Mutating a nanobody against a Streptomyces HTH iclR-type domain-containing protein

The target was an HTH iclR-type domain-containing protein from Streptomyces.

Target sequence: MSRAVSESGLSRHAVRTWERLAEAGAEGVEVAELTVAVGFRRSTVLGHLKGLAELGLAEDHEGVWRATGPAEGAAAREGVGASAGSVS

Starting nanobody, numbered sequentially rather than by an antibody scheme: EVQLVESGGGLVKPGGSLRLSCAASGFTLGVYNMAWFRQAPGKEREFVSKINWRGSTNYADSVKGRFTISRDNAKNSLYLQMNSLRAEDTAVYYCARGELLRPDDFGIWGQGTLVTVSS

This is the structural model for those sequences.
Amino acid sequence: MSRAVSESGLSRHAVRTWERLAEAGAEGVEVAELTVAVGFRRSTVLGHLKGLAELGLAEDHEGVWRATGPAEGAAAREGVGASAGSVS
Amino acid sequence: EVQLVESGGGLVKPGGSLRLSCAASGFTLGVYNMAWFRQAPGKEREFVSKINWRGSTNYADSVKGRFTISRDNAKNSLYLQMNSLRAEDTAVYYCARGELLRPDDFGIWGQGTLVTVSS
């Protein structure tokens, strides 16, 4: 039973996966390393990453994943520095 | 339990300096947009400074060059170094965390710490 489903629609486990992904920074991390860091099965982490990507919170570049925000994801894809795109 | 707890407020003379701290618990501070706001008596709460999850900073014009936002991810803490303080900086200062999907919507707040700048 998950009471952790928040206004974002993400489970607590998916949020933990995102937080570990975000800690990896702009270099990103491969799924195998992320799996070790969060302690979930690979299939669970891949499910989290797919859901996060659908929300604009993660992206995959040839097996290397990075955290993005809705505004930061767009800026990061365009190659712009991280600062300007995240301010309202 | 997501919490933010501010400390470091106090009475300081004009031209002085003060460092505010905000300890976070229940989440990883360094992966969220974090901000300082302040509220003077009888006024609306106003933006002071923000550090985004990638480390980039923004400041209100009234504090640029005098205040510095920073964080220490190992201590899960946010800081505001305030230099060249003026009477108009007198306010309750609040630490706030942005939401994951709306990073500039601040939904988690601390209790505030009072800064008084007075002769």

All structures and binding outcomes here were predicted by computer, not measured.

The first variant was N58W, at a CDR2 asparagine with no steady hold on the target. It was predicted to be tolerated, and the starting design remained the running best. Trp58 rested against target Ala76, and in the shifted pose binder Arg97 formed a salt bridge with target Glu7, yet these additions brought no net benefit.

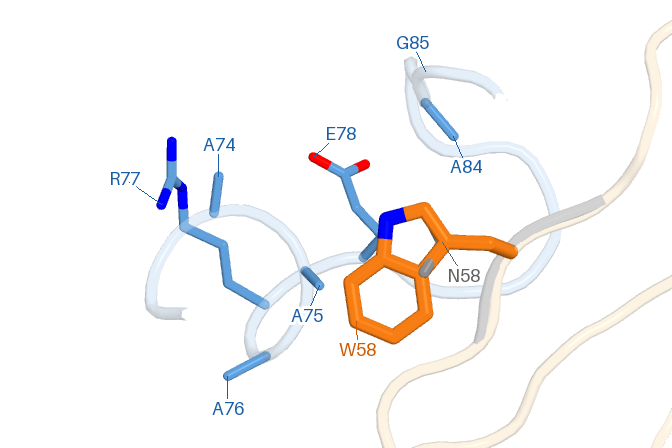
N58W near target Ala76, with the old binder laid onto the new pose, the old side chain gray, the new one orange and target residues blue. Dashes in these pictures mark polar contacts in a single prediction; the discussion ignores those that don't recur across predictions.

V31Y replaced a CDR1 valine nestled against target Trp18, Glu19, Ala22 and Glu23. The mutation was predicted to destabilize the complex. No reliable pose emerged, so its contacts were unknown, but the ring was probably too large to sit against this helix.

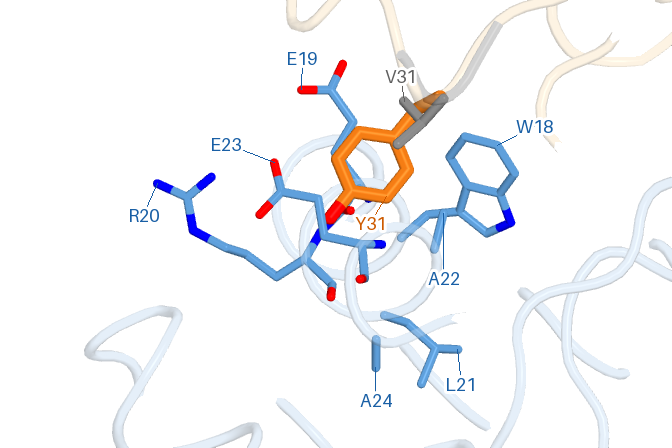
V31Y laid onto the earlier pose, beside target Trp18, Glu19, Ala22 and Glu23.

N33E changed a CDR1 asparagine that lacked a consistent contact. Predicted stability hardly changed, and the mutation was not kept. Glu33 grazed target Glu72, while binder Thr28 lost its hydrogen bond to target Glu19. The two acids may have met too loosely to repel much.

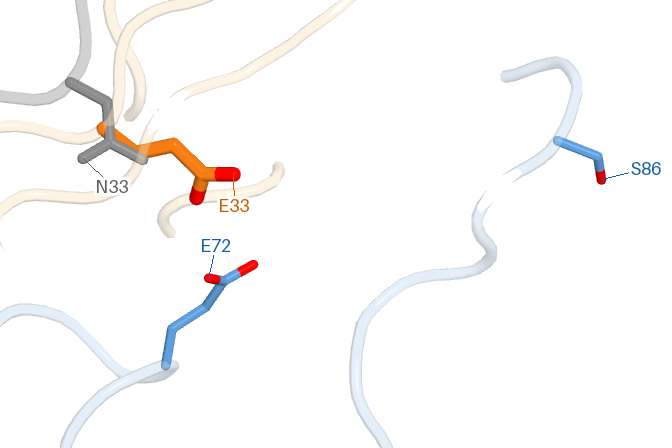
N33E with target Glu72 and Ser86.

In CDR3, D104N neutralized an aspartate with no regular target partner. This was predicted to be tolerated, leaving the running best unchanged. Asn104 brushed target Ser83 and binder Trp53 slipped off target Ala22. The charge apparently mattered little here.

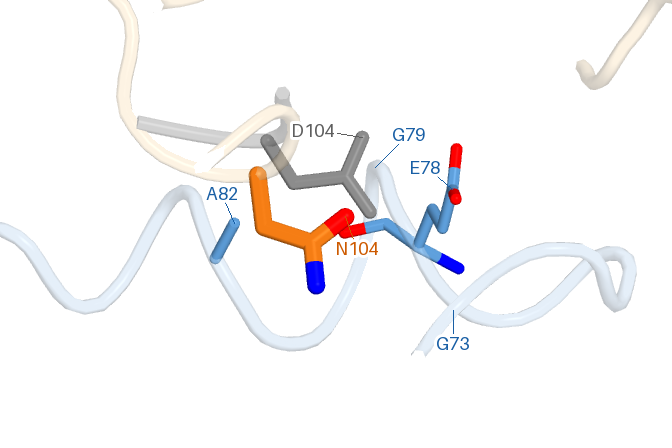
D104N near target Gly73, Glu78 and Ala82, with the old binder laid onto the new pose.

V31F returned to the valine lying against target Trp18, Glu19, Ala22 and Glu23. Phenylalanine was predicted to be damaging, and the binder could not be placed with confidence. Since it lacks tyrosine's hydroxyl, bulk was the likelier problem in both variants.

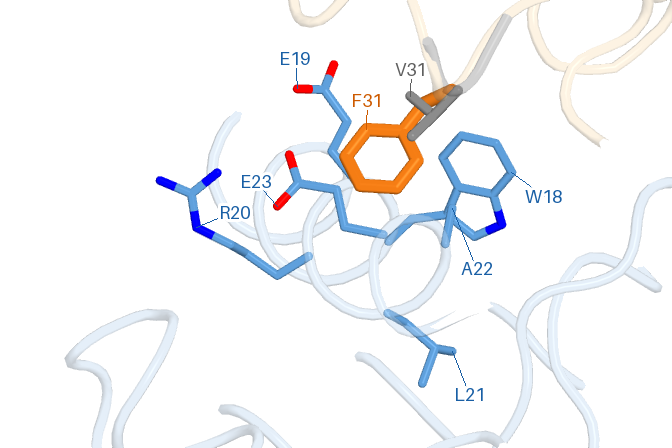
V31F laid onto the earlier pose, beside target Trp18, Glu19, Ala22 and Glu23.

T28H altered a CDR1 threonine that hydrogen-bonded to target Glu19 and leaned on Glu23. It was predicted to destabilize the complex and gave no dependable pose. A short hydroxyl side chain may fit beside these glutamates more easily than an imidazole ring.

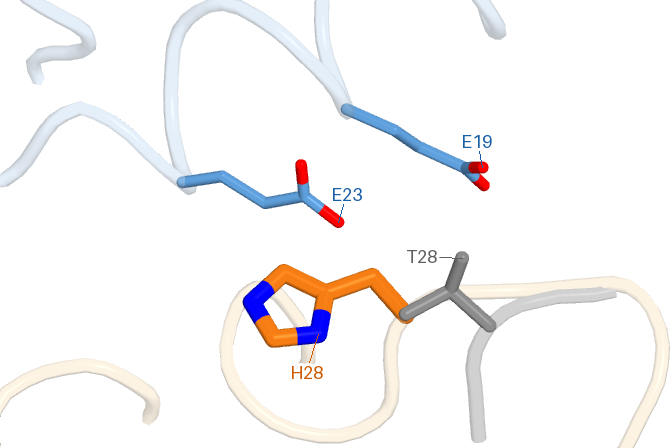
T28H with target Glu19 and Glu23.

N52G removed a CDR2 side chain that only skimmed target Glu72. The change was predicted to be advantageous and became the running best. Gly52 still made only glancing contact, but the pose shifted. Binder Trp53 now lay against target Pro70 and hydrogen-bonded to its backbone, and binder Pro103 met target Ala71. Losing the asparagine plausibly let these residues settle onto the target loop.

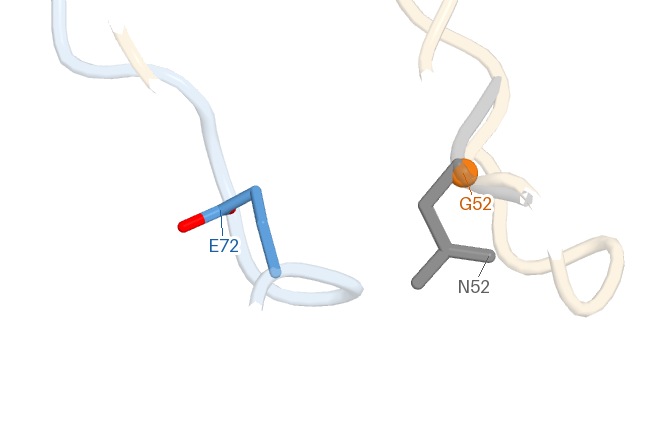
N52G beside target Glu72, with the old binder laid onto the new pose.

On the N52G background, N33D replaced an asparagine that now lightly touched target Pro70, Ala71 and Glu72. The aspartate was predicted to be damaging. It held no steady contact, although binder Phe47 and Leu101 gained packing elsewhere. A short acid may avoid target Glu72 less easily than the glutamate tolerated earlier, though the backgrounds also differed.

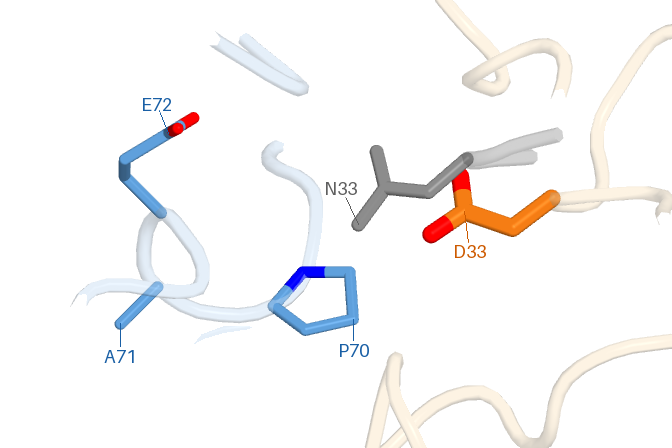
N33D with target Pro70, Ala71 and Glu72.

N58D put an acid where the asparagine just reached target Ala75. This variant was predicted to destabilize the complex. Asp58 found no lasting partner, and binder Trp53 lost its hydrogen bond to the backbone of target Pro70. Because tryptophan had been tolerated here, charge seemed a likelier cause than size.

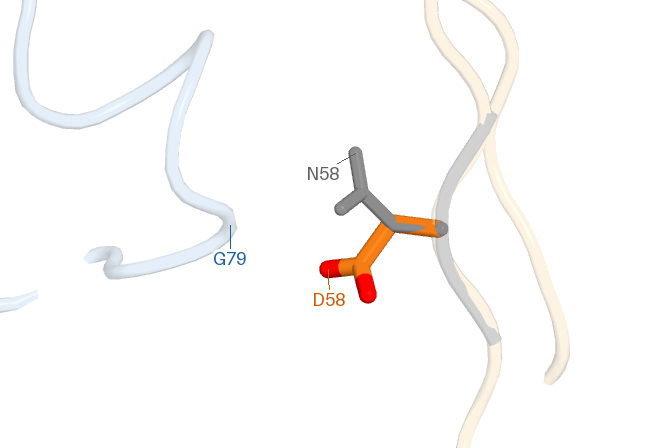
N58D near target Gly79, with the old binder laid onto the new pose.

With G52Y, a large ring replaced the glycine at the edge of target Glu72. The mutation was predicted to be damaging. Tyr52 made fuller contact with that glutamate and the pose moved, but the contacts did not explain the decline.

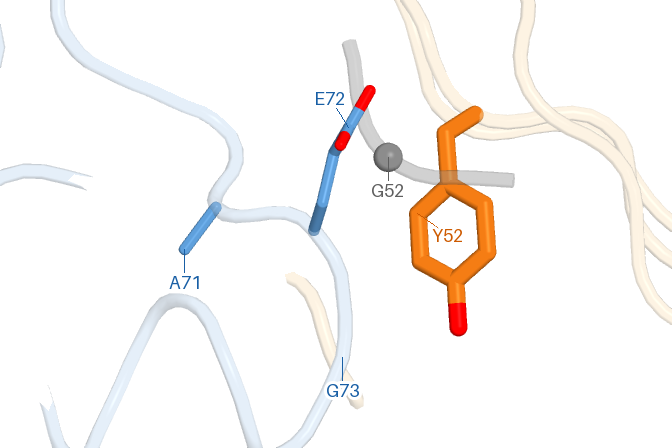
G52Y with target Ala71, Glu72 and Gly73.

S56H changed a CDR2 serine that had no persistent target contact. It was predicted to destabilize the complex severely. His56 pressed against target Glu72 and hydrogen-bonded to it, while binder Thr28 lost its backbone hydrogen bond to target Glu19. The new grip on the loop may have drawn CDR1 out of position on the helix.

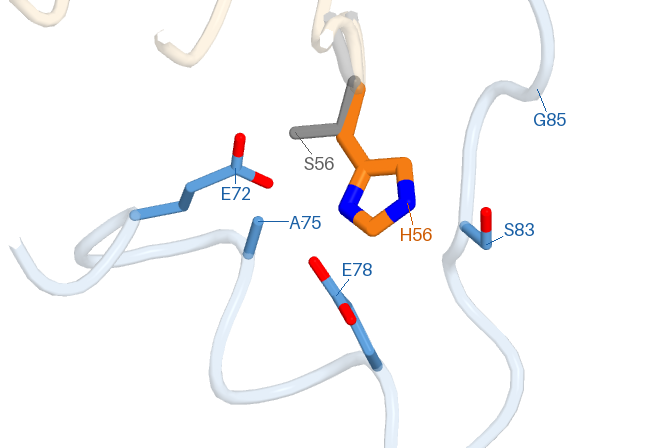
S56H near target Glu72, Ala75 and Glu78, with the old binder laid onto the new pose.

G107D added an acid at a CDR3 glycine that did not steadily engage the target. It was predicted to stabilize the complex, making N52G+G107D the running best. Asp107 had no steady contact either, but binder Leu101 gained packing against target Ser8. The effect was presumably indirect, perhaps through the shape of CDR3.

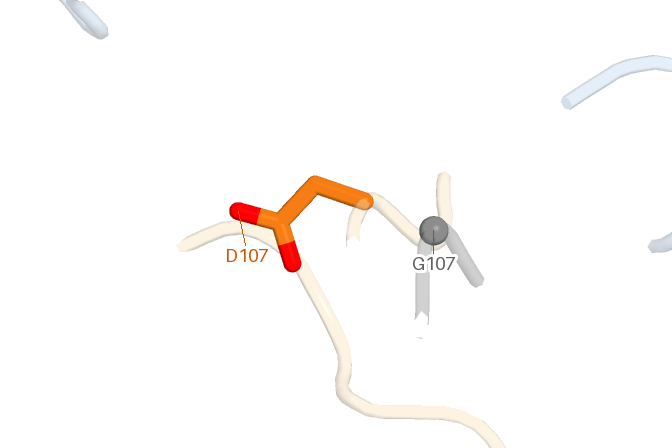
G107D, with no target residue close enough to be drawn.

P103Y exchanged the CDR3 proline resting on target Ala71. The swap was predicted to be highly damaging. Tyr103 kept that contact and binder Arg54 gained packing against target Glu72, so the contacts offered no explanation. Proline's rigidity may have helped to organize CDR3.

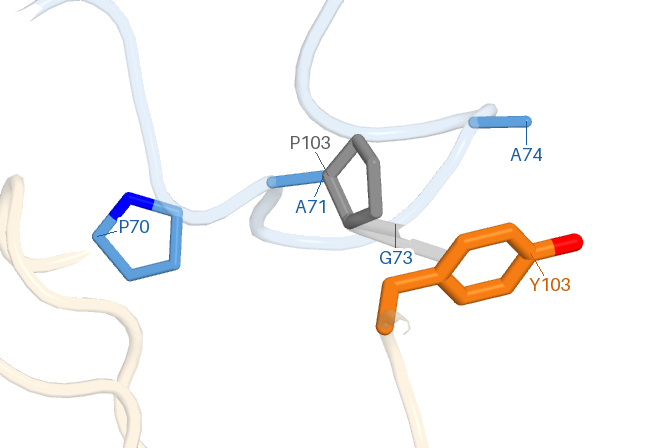
P103Y with target Pro70, Ala71, Gly73 and Ala74.

G52H revisited the glycine that grazed target Glu72. Histidine was predicted to destabilize the complex. It lay against that glutamate and hydrogen-bonded to the backbone of target Pro70, and binder Phe47 and Asp104 also gained contacts. However, binder Trp53 and Arg54 both lost backbone hydrogen bonds to target Glu72, and the tryptophan lost its packing there. Those losses may have outweighed the gains.

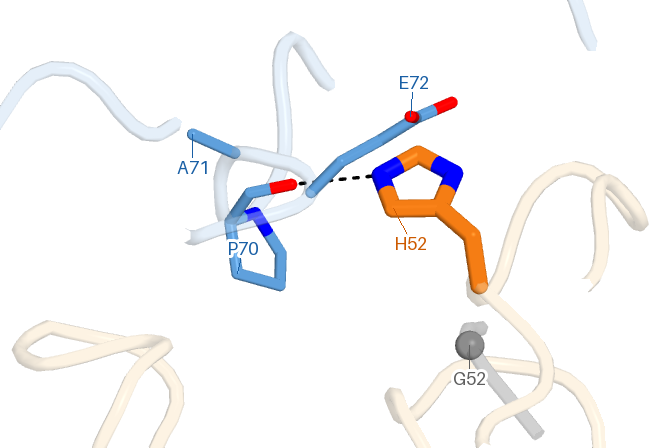
G52H with target Pro70, Ala71 and Glu72.

Y32W enlarged a CDR1 tyrosine that both touched and hydrogen-bonded to target Glu19. This was predicted to be advantageous, and the running best became Y32W+N52G+G107D. Trp32 preserved both interactions and also reached target Val15. Binder Leu101 traded target Leu57 for Leu10, and binder Thr28 gave up a hydrogen bond to target Glu19. The indole probably helped by covering more nonpolar surface while still offering a hydrogen bond donor.

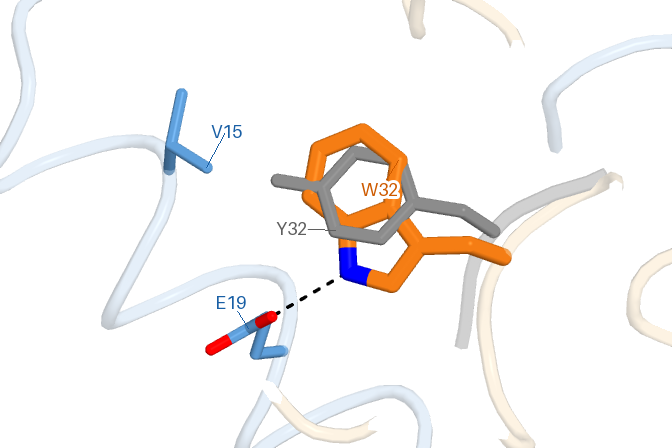
Y32W with target Val15 and Glu19.

W53N replaced the CDR2 tryptophan that spanned target Trp18, Ala22, Ala67 through Pro70, and Glu72, with hydrogen bonds to the last two. It was predicted to be very damaging. Asn53 retained packing against target Pro70 and the backbone bond to Glu72, and it bonded to the backbone of target Gly69. It was likely too small to bridge helix and loop, and new CDR3 contacts did not compensate.

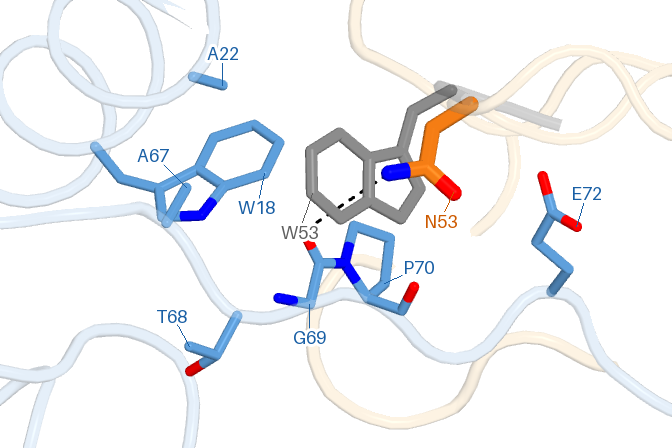
W53N with target Trp18, Ala22, Ala67 through Pro70, and Glu72.

G55R placed a positive charge at a CDR2 glycine in faint contact with target Glu72. The variant was predicted to destabilize the complex. Arg55 bonded to that glutamate through its backbone without forming a salt bridge, and binder Trp53 came away from target Trp18 and Ala22. Glycine may have supported a turn that kept the tryptophan seated.

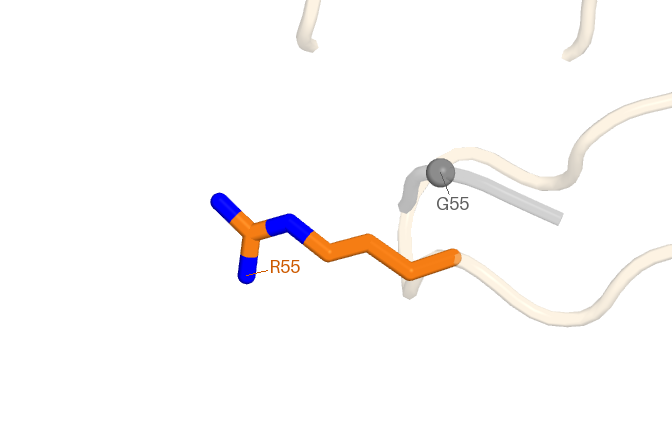
G55R, with no target residue near enough to be shown.

R54Y changed a CDR2 arginine whose backbone hydrogen-bonded to target Glu72. Tyrosine was predicted to be strongly damaging. That bond survived, but binder Trp53 lost contact with target Trp18 and Ala22, along with its hydrogen bond to target Pro70. The displaced tryptophan and the loss of positive charge near a glutamate could both have contributed.

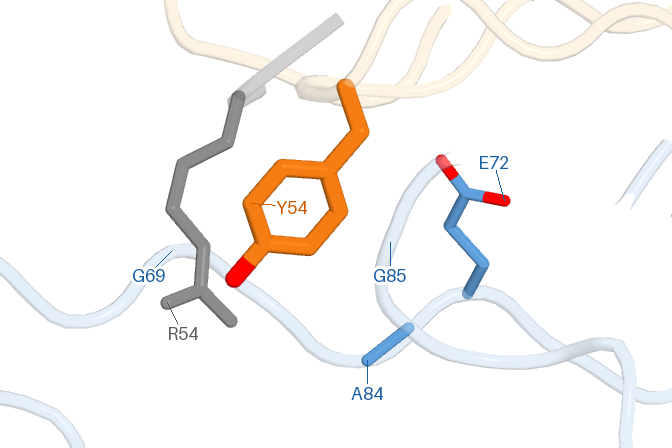
R54Y with target Gly69, Glu72, Ala84 and Gly85.

G52F put a nonpolar ring on the glycine bordering target Glu72. It was predicted to be tolerated and was not carried forward. Phe52 rested on that glutamate, while binder Trp53 lost its backbone bond to it and its packing against target Trp18 and Ala22. The new packing may have offset those losses. Size alone therefore could not explain position 52. Polar groups may have been the liability, although the variants were made on different backgrounds.

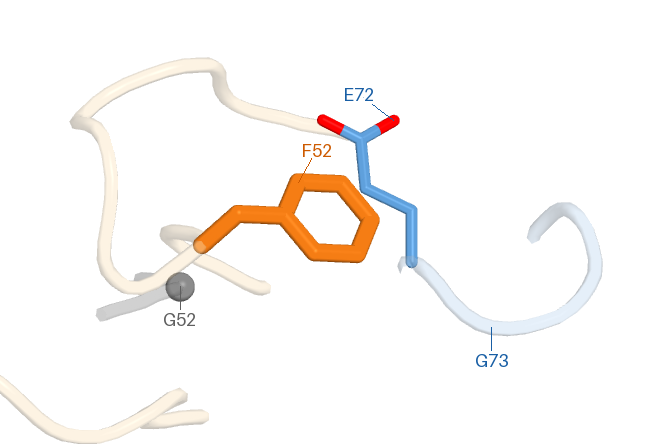
G52F with target Glu72 and Gly73.

The best design overall was Y32W+N52G+G107D, predicted to form a far more stable complex than the starting nanobody, with moderate confidence in the modelled interface.

Final sequence: EVQLVESGGGLVKPGGSLRLSCAASGFTLGVWNMAWFRQAPGKEREFVSKIGWRGSTNYADSVKGRFTISRDNAKNSLYLQMNSLRAEDTAVYYCARGELLRPDDFDIWGQGTLVTVSS

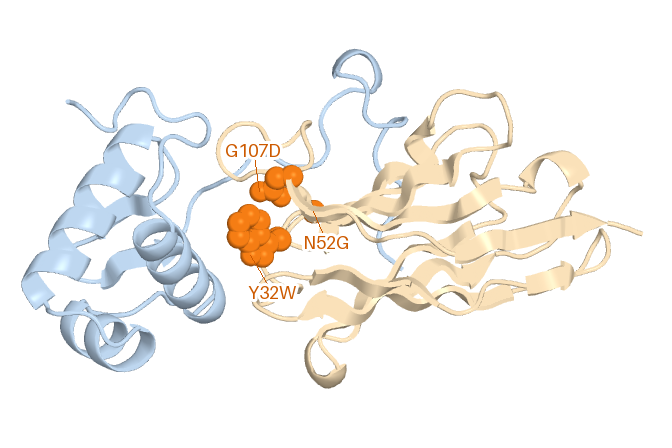
The whole final complex, with the target pale blue, the binder pale orange and the side chains that differ from the start as orange spheres.

The predictions favored a binder that held both the target helix from Val15 to Glu23 and the target loop around Pro70 to Glu72. Against the helix, CDR1 did best with a small hydrogen-bonding Thr28, a compact Val31 and a broad aromatic Trp32. In CDR2, the large ring of Trp53 bridged helix and loop, with Arg54, Gly55 and a small Ser56 preferred near target Glu72. Glycine was favored at binder position 52, with phenylalanine about equal. In CDR3, Leu100 and Leu101 covered a hydrophobic patch that included target Leu10, Val15, Trp18 and Leu55. Binder Pro103 sat on the target loop, and binder Asp107 seemed to help indirectly.

The predictions disfavored the rings tried at binder positions 28, 31, 54, 56 and 103, polar rings at 52, aspartate at 33 or 58, arginine at 55 and a small polar replacement for Trp53. An extra contact with target Glu72 was not enough to improve predicted binding, particularly when it came with a looser hold by binder Trp53 or CDR1.